Biochemist: What surface are we asking this nanobody to cover? The target is a zinc finger protein from Saccharopolyspora, possibly just one domain of it, and we number each chain sequentially.

Target: MFIRSAGPVAYWRPAQGERHALSPEQRPYPGQAREALCGLRLTVTEPTDCDWFAETCSDCLVRAKALRDAREQA

Starting nanobody: QVQLVESGGGLVQAGGSLRLSCTASGRTSGIHAMAWFRQAPGKERDRVSAIITSSGRTWYHDSVKGRFTISRDNAKNTVYLQMNSLKPEDTAVYYCAATTEPFDGFIPEPDYWGQGTQVTVSS

Predicted starting complex, target first:
């Protein structure tokens, strides 16, 4: 369960041509090894304007929606 | 808070053209990107095109590349979607959208949406 409404539902970072969601418990930093909500292991990079245009990982999207819904009901 | 108002939808024959407009008002200085989405009956809403407000960089879905052009009038806080060589499969409700938080937030969906404008392309 996530902390109440003080920060983002997820941090979105690029990997393998898509945007992936990272859990909100820890703010990501470049070089950090993280596991996305979909299970993909990635090395965090600083996003660019072009990364905004990338496709969104569908599994990450589903899981981020679940996090939003859980937060709104809490 | 941002309000988006769309115009320009309508009925057009295949091969025809339409130009959609979307004017942003309110706290527009915080907008990072603006985009056009569309939703055909029975389908999920899909991104059609986008533009980064500061750089002017653009993006197009493969299905519309070469036919649609997104542009922005900085002085009017307005984005346009010029739709040429329209096909029946372009029939959808078209939504203007704006994003203020590119990477840290709920999901990579826009924070603000217009009401939608119907585009119908007859064969």
């Amino acid at each position: 369960m996530f902390i109440r409404s003080a920060g983002p539902v997820a941090y979105w970072r690029p990997a393998q041509g898509e945007r992936h969601a990272l859990s909100p418990e820890q703010r990501p930093y470049p070089g950090q090894a993280r596991e996305a909500l979909c299970g993909l292991r990635l090395t965090v990079t600083e996003p660019t304007d072009c990364d905004w245009f990338a496709e969104t990982c569908s599994d990450c999207l589903v899981r981020a929606k679940a996090l939003r819904d859980a937060r709104e009901q809490a | 808070q941002v309000q988006l108002v769309e115009s320009g939808g309508g009925l057009v024959q295949a091969g025809g053209s339409l130009r959609l407009s979307c004017t942003a008002s309110g706290r527009t200085s915080g907008i990072h990107a603006m985009a056009w989405f569309r939703q055909a009956p029975g389908k999920e809403r899909d991104r059609v095109s986008a533009i980064i407000t500061s750089s002017g960089r653009t993006w197009y879905h493969d299905s519309v590349k070469g036919r649609f052009t997104i542009s922005r009038d900085n002085a009017k806080n307005t984005v346009y979607l010029q739709m040429n060589s329209l096909k029946p499969e372009d029939t959808a409700v078209y939504y203007c959208a704006a994003t203020t938080e590119p990477f840290d937030g709920f999901i990579p969906e826009p924070d603000y949406w217009g009401q939608g404008t119907q585009v119908t392309v007859s064969s």

Structural biologist: It spans strands, helices and connecting loops, mixing aromatic and charged side chains. Every structure and outcome we discuss is computed, with nothing measured. The starting design, our first baseline, has no reliable docked position.

Biochemist: What does Arg57→Ile in the binder's CDR2 do?

Structural biologist: The modelled interface is essentially unchanged. Trading a positive charge for a branched hydrocarbon leaves the nanobody without a dependable pose, so there are no contacts to compare. Arg57 stays.

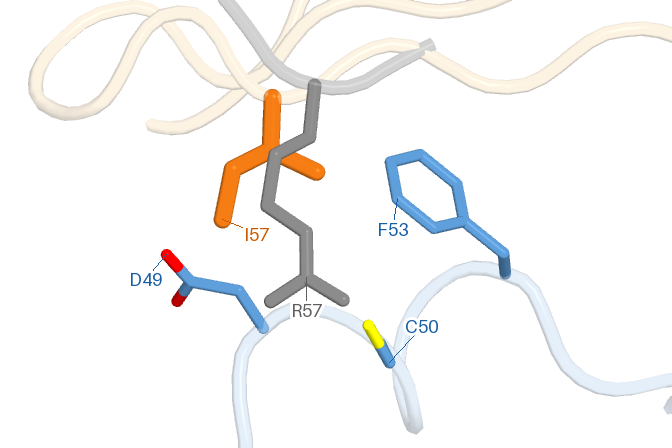
Arg57→Ile with target Asp49, Cys50 and Phe53, showing the old side chain in gray, the new one in orange and target residues in blue. Here and below, any dashes link polar atoms that lie close in one sampled model; the discussion ignores those that don't recur across predictions.

Biochemist: And Thr99→Gln/Pro102→Gly in CDR3?

Structural biologist: The modelled interface improves greatly. A definite pose appears, with Gln99 lying against target Trp52 and Gly102 just brushing it. Glutamine reaches farther than threonine, and glycine frees a backbone that proline constrains. Either could matter, since they arrive together. This becomes the baseline.

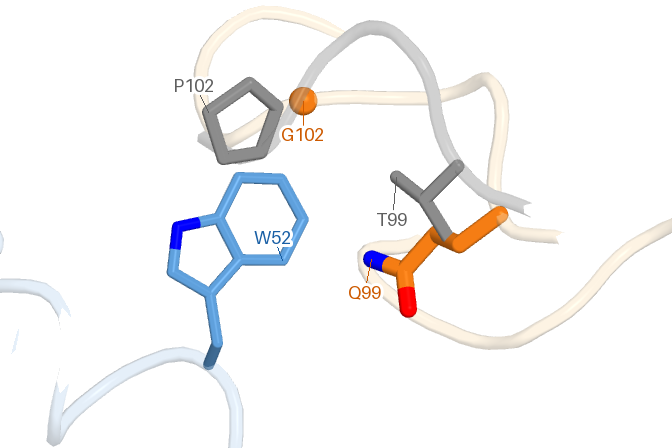
Thr99→Gln/Pro102→Gly with target Trp52.

Biochemist: What about Phe106→Leu, also in CDR3?

Structural biologist: It is predicted to destabilize the complex severely. Phe106 rests against target Val9, Lys65 and Arg68, and its backbone hydrogen-bonds to Trp12. Leucine keeps only Val9, perhaps because it lacks a broad ring to lay along those long basic side chains. Binder Arg57 also leaves target Asp49, and binder Arg47 comes near the like-charged target Arg19. We keep phenylalanine.

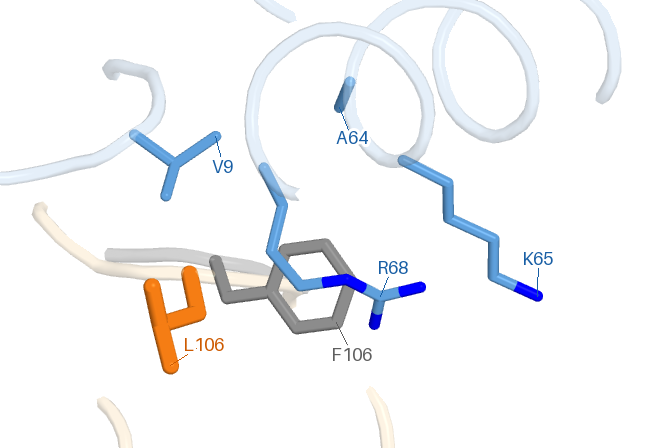
Phe106→Leu with target Val9, Ala64, Lys65 and Arg68.

Biochemist: How does His32→Lys in CDR1 fare?

Structural biologist: That mutation is expected to help. Both residues sit against target Trp52, but with lysine, neighboring binder Ala33 reaches the tryptophan too. A flexible, positively charged chain may suit the indole ring and let the loop settle closer. Lys32 joins the baseline.

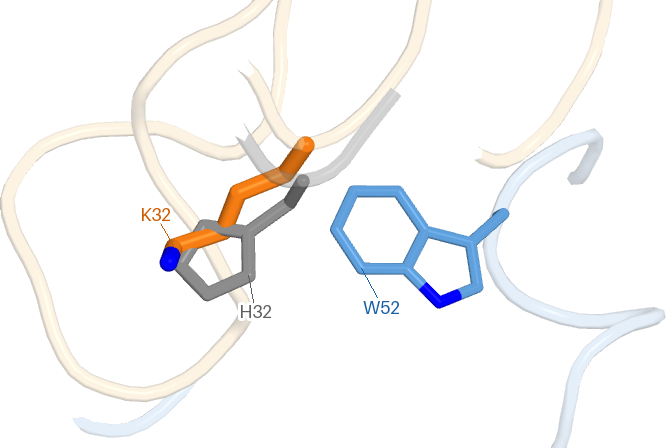
His32→Lys with target Trp52.

Biochemist: What does Phe106→Leu do with Lys32 present?

Structural biologist: Again the modelled interface deteriorates sharply. Leucine now reaches target Arg68 as well as Val9, but still loses Lys65 and the backbone hydrogen bond to Trp12. Binder Arg47 once more approaches target Arg19. The baseline stands.

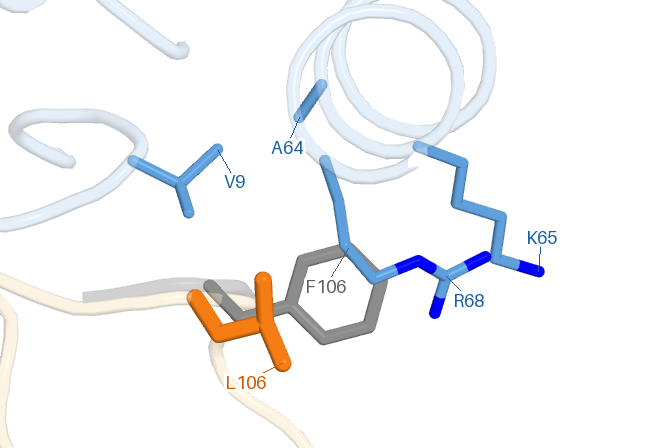
Phe106→Leu in the Lys32 background, with target Val9, Ala64, Lys65 and Arg68.

Biochemist: And the same substitution nearby, Phe103→Leu?

Structural biologist: It is expected to hurt badly. Phe103 nestles among target Trp12, Arg19, Pro47, Asp51 and Trp52, and makes a backbone-to-backbone hydrogen bond with Trp12. Leucine preserves that bond but no longer reaches Arg19 or Asp51, suggesting that it underfills the site. Phe103 remains.

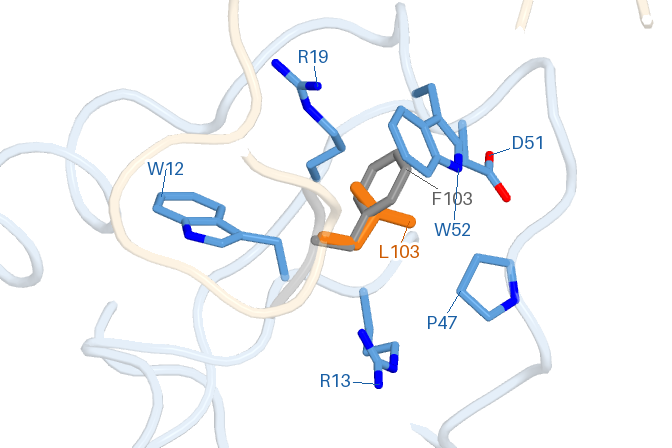
Phe103→Leu with target Trp12, Arg13, Arg19, Pro47, Asp51 and Trp52.

Biochemist: What happens with Thr58→Val in CDR2?

Structural biologist: The modelled interface holds steady. These similarly shaped residues both just graze target Phe53, so replacing the hydroxyl with a methyl seems to matter little. We retain threonine.

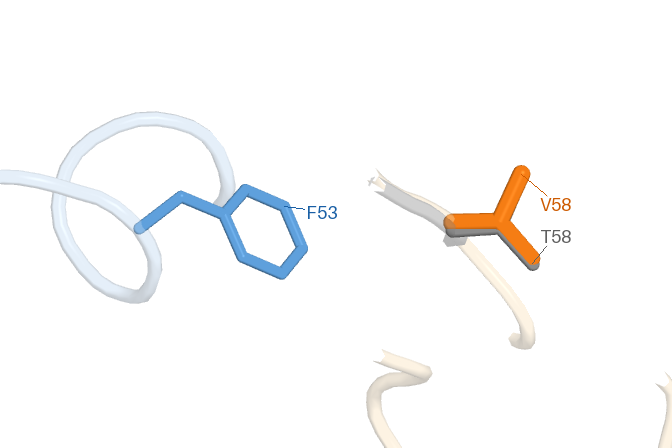
Thr58→Val with target Phe53.

Biochemist: How about Gly105→Glu/Ile107→Ser in CDR3?

Structural biologist: The pair is predicted to destabilize the complex greatly, leaving no trustworthy pose. In the baseline, Gly105's backbone hydrogen-bonds to target Ala10 and Trp12, while Ile107 leans on Trp12 and Leu61. Glutamate may crowd that close backbone approach, and serine gives up hydrophobic bulk. We cannot separate their effects, and neither is kept.

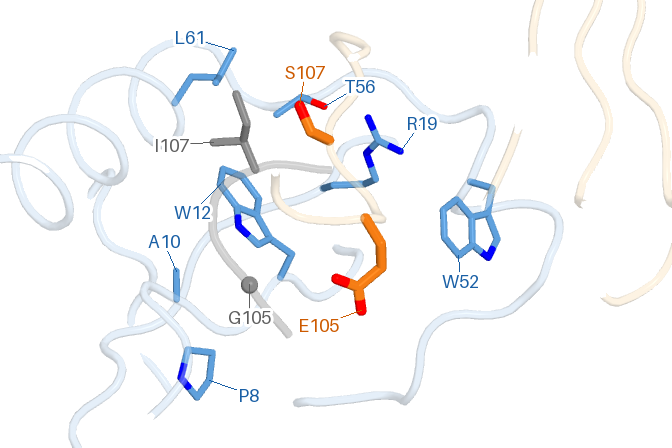
Gly105→Glu/Ile107→Ser laid onto the baseline pose, with target residues including Ala10, Trp12 and Leu61.

Biochemist: Back at the binder's position 103, what does Phe103→Met give?

Structural biologist: A large deterioration of the modelled interface. Methionine keeps the backbone bond and most of the packing, including target Arg19, but misses Asp51. Binder Glu109 also loses its salt bridge to Arg19. Taken with leucine, this suggests the site prefers a flat aromatic ring to hydrophobicity alone. Phenylalanine stays.

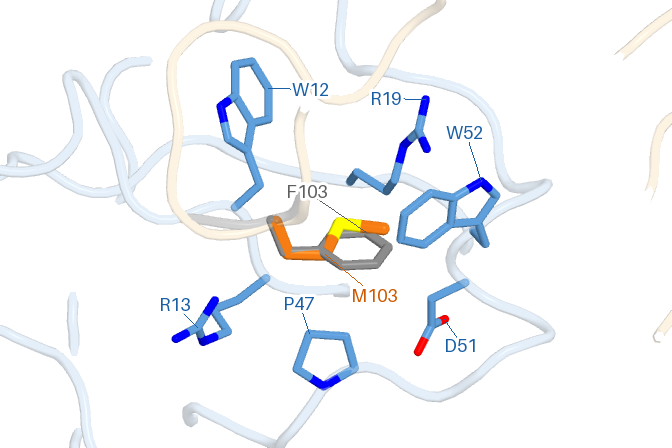
Phe103→Met with target Trp12, Arg13, Arg19, Pro47, Asp51 and Trp52.

Biochemist: And Ala50→Tyr in CDR2?

Structural biologist: It is expected neither to help nor to hurt appreciably. Alanine already touches target Phe53, and the much larger tyrosine finds no additional partner. There appears to be room, but no reward for filling it, so Ala50 remains.

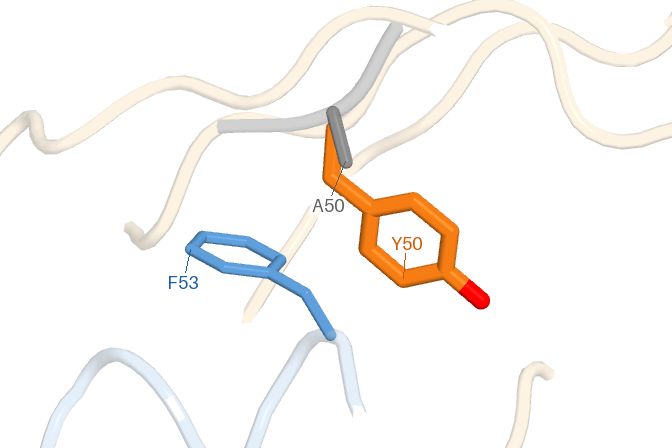
Ala50→Tyr with target Phe53.

Biochemist: What about Glu101→Tyr/Gly102→Gln in CDR3?

Structural biologist: The modelled interface deteriorates drastically, and the pose becomes uncertain. Both original residues only skim target Trp52, so lost contacts explain little. Larger side chains might disturb the loop's shape, though neither mutation can be singled out. The baseline is unchanged.

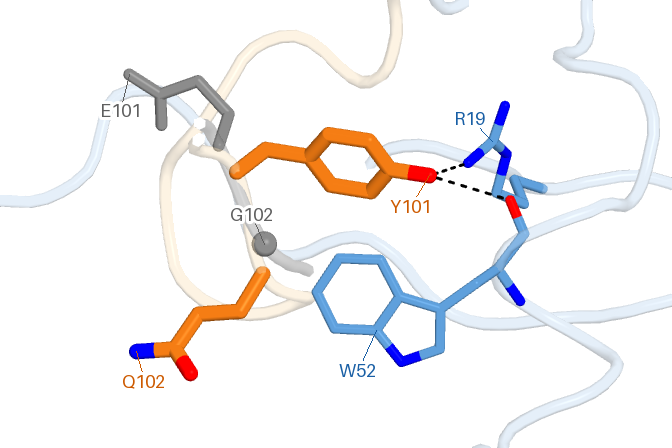
Glu101→Tyr/Gly102→Gln with target Arg19 and Trp52.

Biochemist: And Gly102→Glu/Asp104→Ser?

Structural biologist: That combination is expected to hurt greatly, again leaving no reliable pose. Binder Asp104 lies against target Pro8 and Tyr11 and forms salt bridges with Arg13 and Arg27, which neutral serine cannot replace. But the glycine beside target Trp52 goes too, so the cause is ambiguous. Both mutations are dropped.

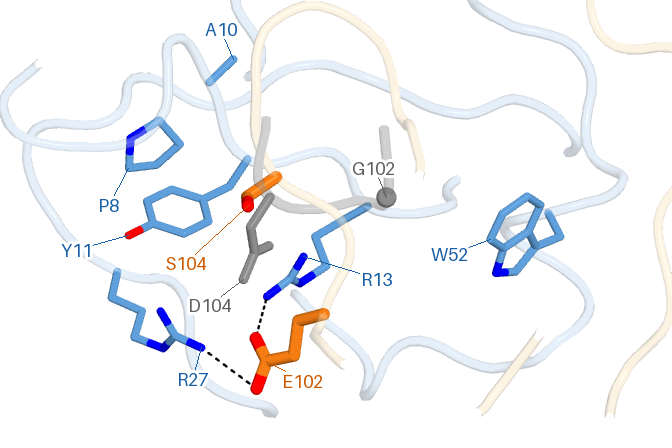
Gly102→Glu/Asp104→Ser with target residues including Pro8, Tyr11, Arg13, Arg27 and Trp52.

Biochemist: What does Gly102→Pro alone do, restoring the starting residue?

Structural biologist: It is predicted to destabilize the complex severely. The defined pose disappears even with Gln99 and Lys32 present, which isolates a contribution from Gly102. Since glycine hardly meets target Trp52, its value probably lies in allowing a tight fit or a particular backbone conformation. We keep it.

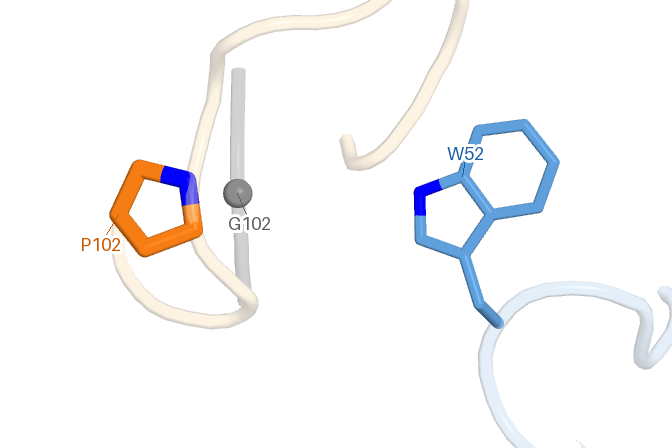
Gly102→Pro with target Trp52.

Biochemist: How does Phe106→Gly turn out?

Structural biologist: The modelled interface deteriorates, though less than with leucine. Packing against target Val9, Lys65 and Arg68 vanishes, while the backbone bond to Trp12 survives. The loop rearranges: binder Gly105 trades a hydrogen bond to target Trp12 for one to Val9, Ile107 shifts from Leu61 to Ala64, and Glu109 swaps Arg19 for Lys65. Those new contacts may partly offset the missing ring, but Phe106 stays.

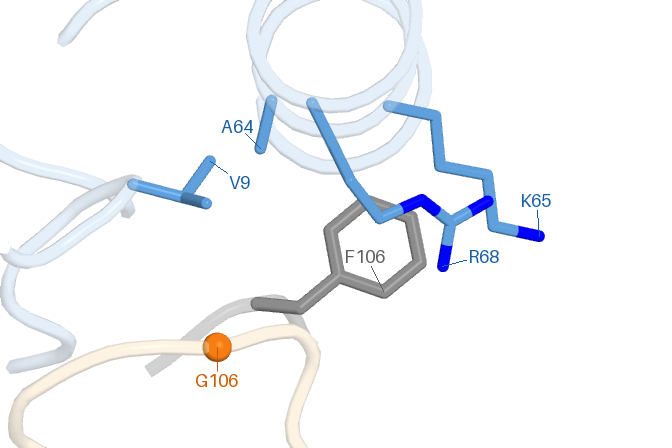
Phe106→Gly with target Val9, Ala64, Lys65 and Arg68.

Biochemist: What about Ser55→Thr in CDR2?

Structural biologist: The predicted stability of the complex is about the same. Either hydroxyl hydrogen-bonds to target Asp49, and the extra methyl brings no evident benefit. Serine remains.

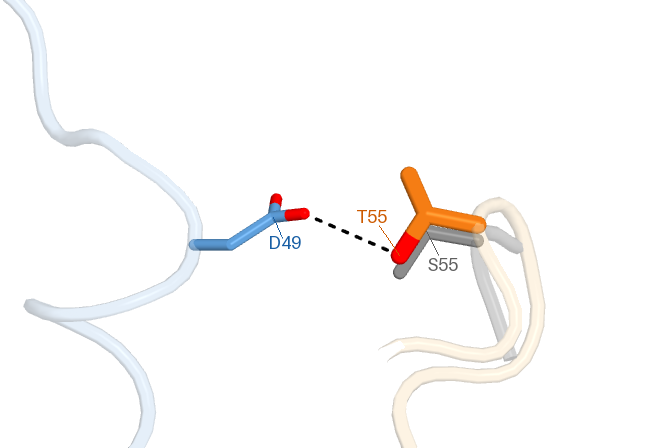
Ser55→Thr with target Asp49.

Biochemist: And Gly102→Trp?

Structural biologist: It is expected to hurt substantially. The new ring does lie against target Trp52, and binder Arg57 picks up target Cys50. However, Gly105 loses its hydrogen bond to target Trp12, and Glu109 its salt bridge to Arg19. The added contact apparently comes at the expense of the loop's fit, so glycine stays.

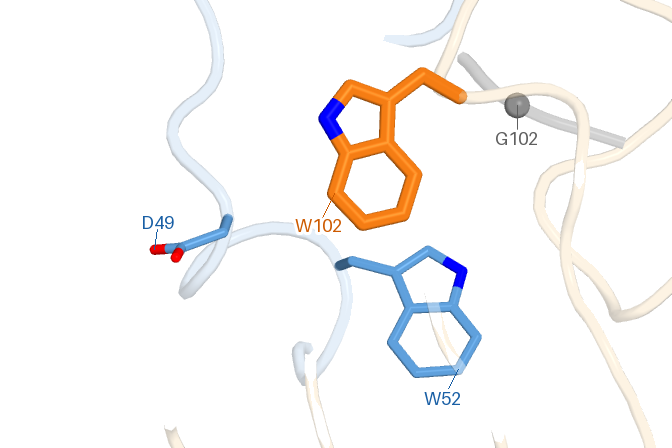
Gly102→Trp with target Asp49 and Trp52.

Biochemist: What does Lys32→Ser do in CDR1?

Structural biologist: The modelled interface deteriorates dramatically, with no convincing pose left. Lysine lies against target Trp52, as histidine does in the earlier baseline, whereas serine is probably too short to cover the ring. Lys32 is retained.

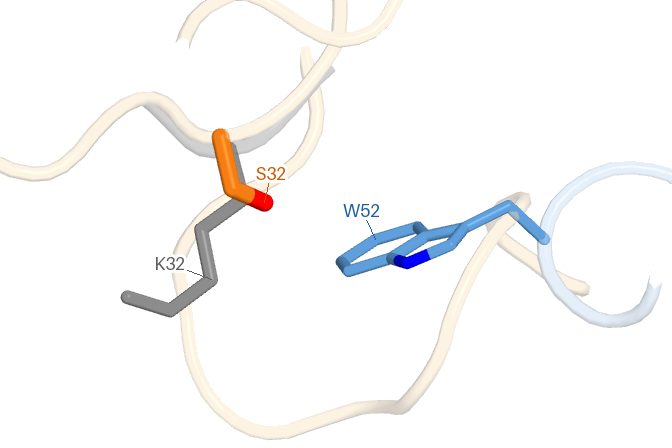
Lys32→Ser laid onto the baseline pose, with target Trp52.

Biochemist: And next door, Ala33→Leu?

Structural biologist: That is predicted to stabilize the complex greatly. Alanine touches only target Trp52, while leucine extends to Phe53 as well. Its branched hydrocarbon plausibly fills space beside these adjacent aromatic residues. This design becomes the baseline.

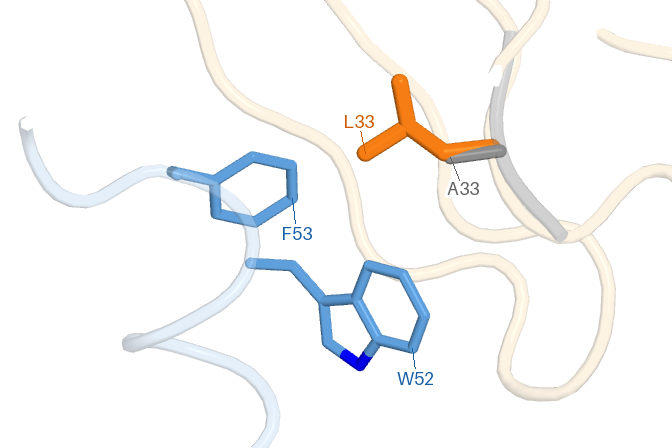
Ala33→Leu with target Trp52 and Phe53.

Biochemist: How about Glu109→Trp in CDR3?

Structural biologist: The modelled interface deteriorates steeply. Glutamate makes a salt bridge with target Arg19 and a hydrogen bond to Thr56, while tryptophan finds no lasting partner. This spot seems to call for a charged hydrogen-bond acceptor, and we keep Glu109.

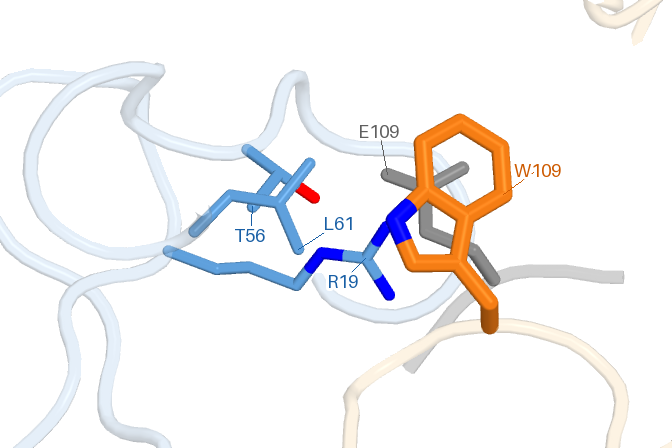
Glu109→Trp with target Arg19, Thr56 and Leu61.

Biochemist: Which design comes out best overall?

Structural biologist: The one carrying His32→Lys/Ala33→Leu/Thr99→Gln/Pro102→Gly. Its modelled interface is confidently placed and far better than the start, although real binding is unknown.

Final nanobody: QVQLVESGGGLVQAGGSLRLSCTASGRTSGIKLMAWFRQAPGKERDRVSAIITSSGRTWYHDSVKGRFTISRDNAKNTVYLQMNSLKPEDTAVYYCAAQTEGFDGFIPEPDYWGQGTQVTVSS

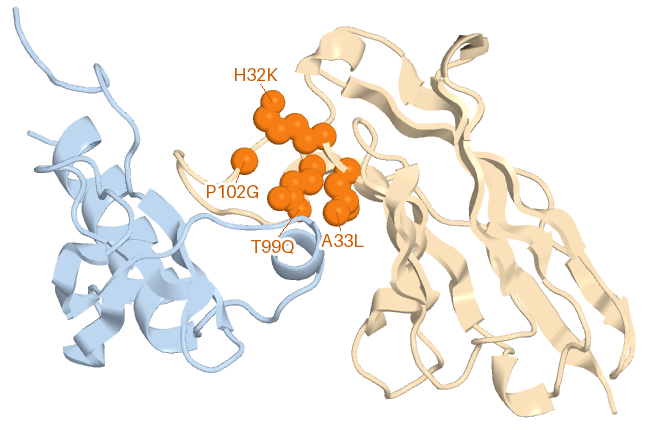
The whole final complex, with the target in pale blue, the binder in pale orange and side chains that differ from the start as orange spheres.

Biochemist: So what does this target want from a binder?

Structural biologist: The predictions favor covering target Trp52 and Phe53, with a long side chain at binder position 32 and a hydrophobic one at 33 that reaches both rings. Gln99 adds packing on Trp52. Binder Arg47, Ala50, Ile52, Arg57 and Trp59 surround Phe53, and a hydroxyl at 55 meets target Asp49.

In CDR3, they favor glycine at 102, an aromatic ring at 103 between target Trp12 and Trp52, and another at 106 against Val9, Lys65 and Arg68. The loop's backbone hydrogen-bonds to target Ala10, Trp12 and Arg19, with binder Ile107 and Pro108 resting on Trp12. Acidic side chains suit the target's arginines: Glu109 pairs with Arg19, and Asp104 with Arg13 and Arg27. Asp104, Gly105 and Ile107 look worth preserving, though none is tested alone.

The modelled changes at binder positions 50, 55 and 58 offer little. The ones to avoid are proline or bulk at 102, loss of either CDR3 phenylalanine, a short residue at 32, and a bulky neutral replacement for Glu109.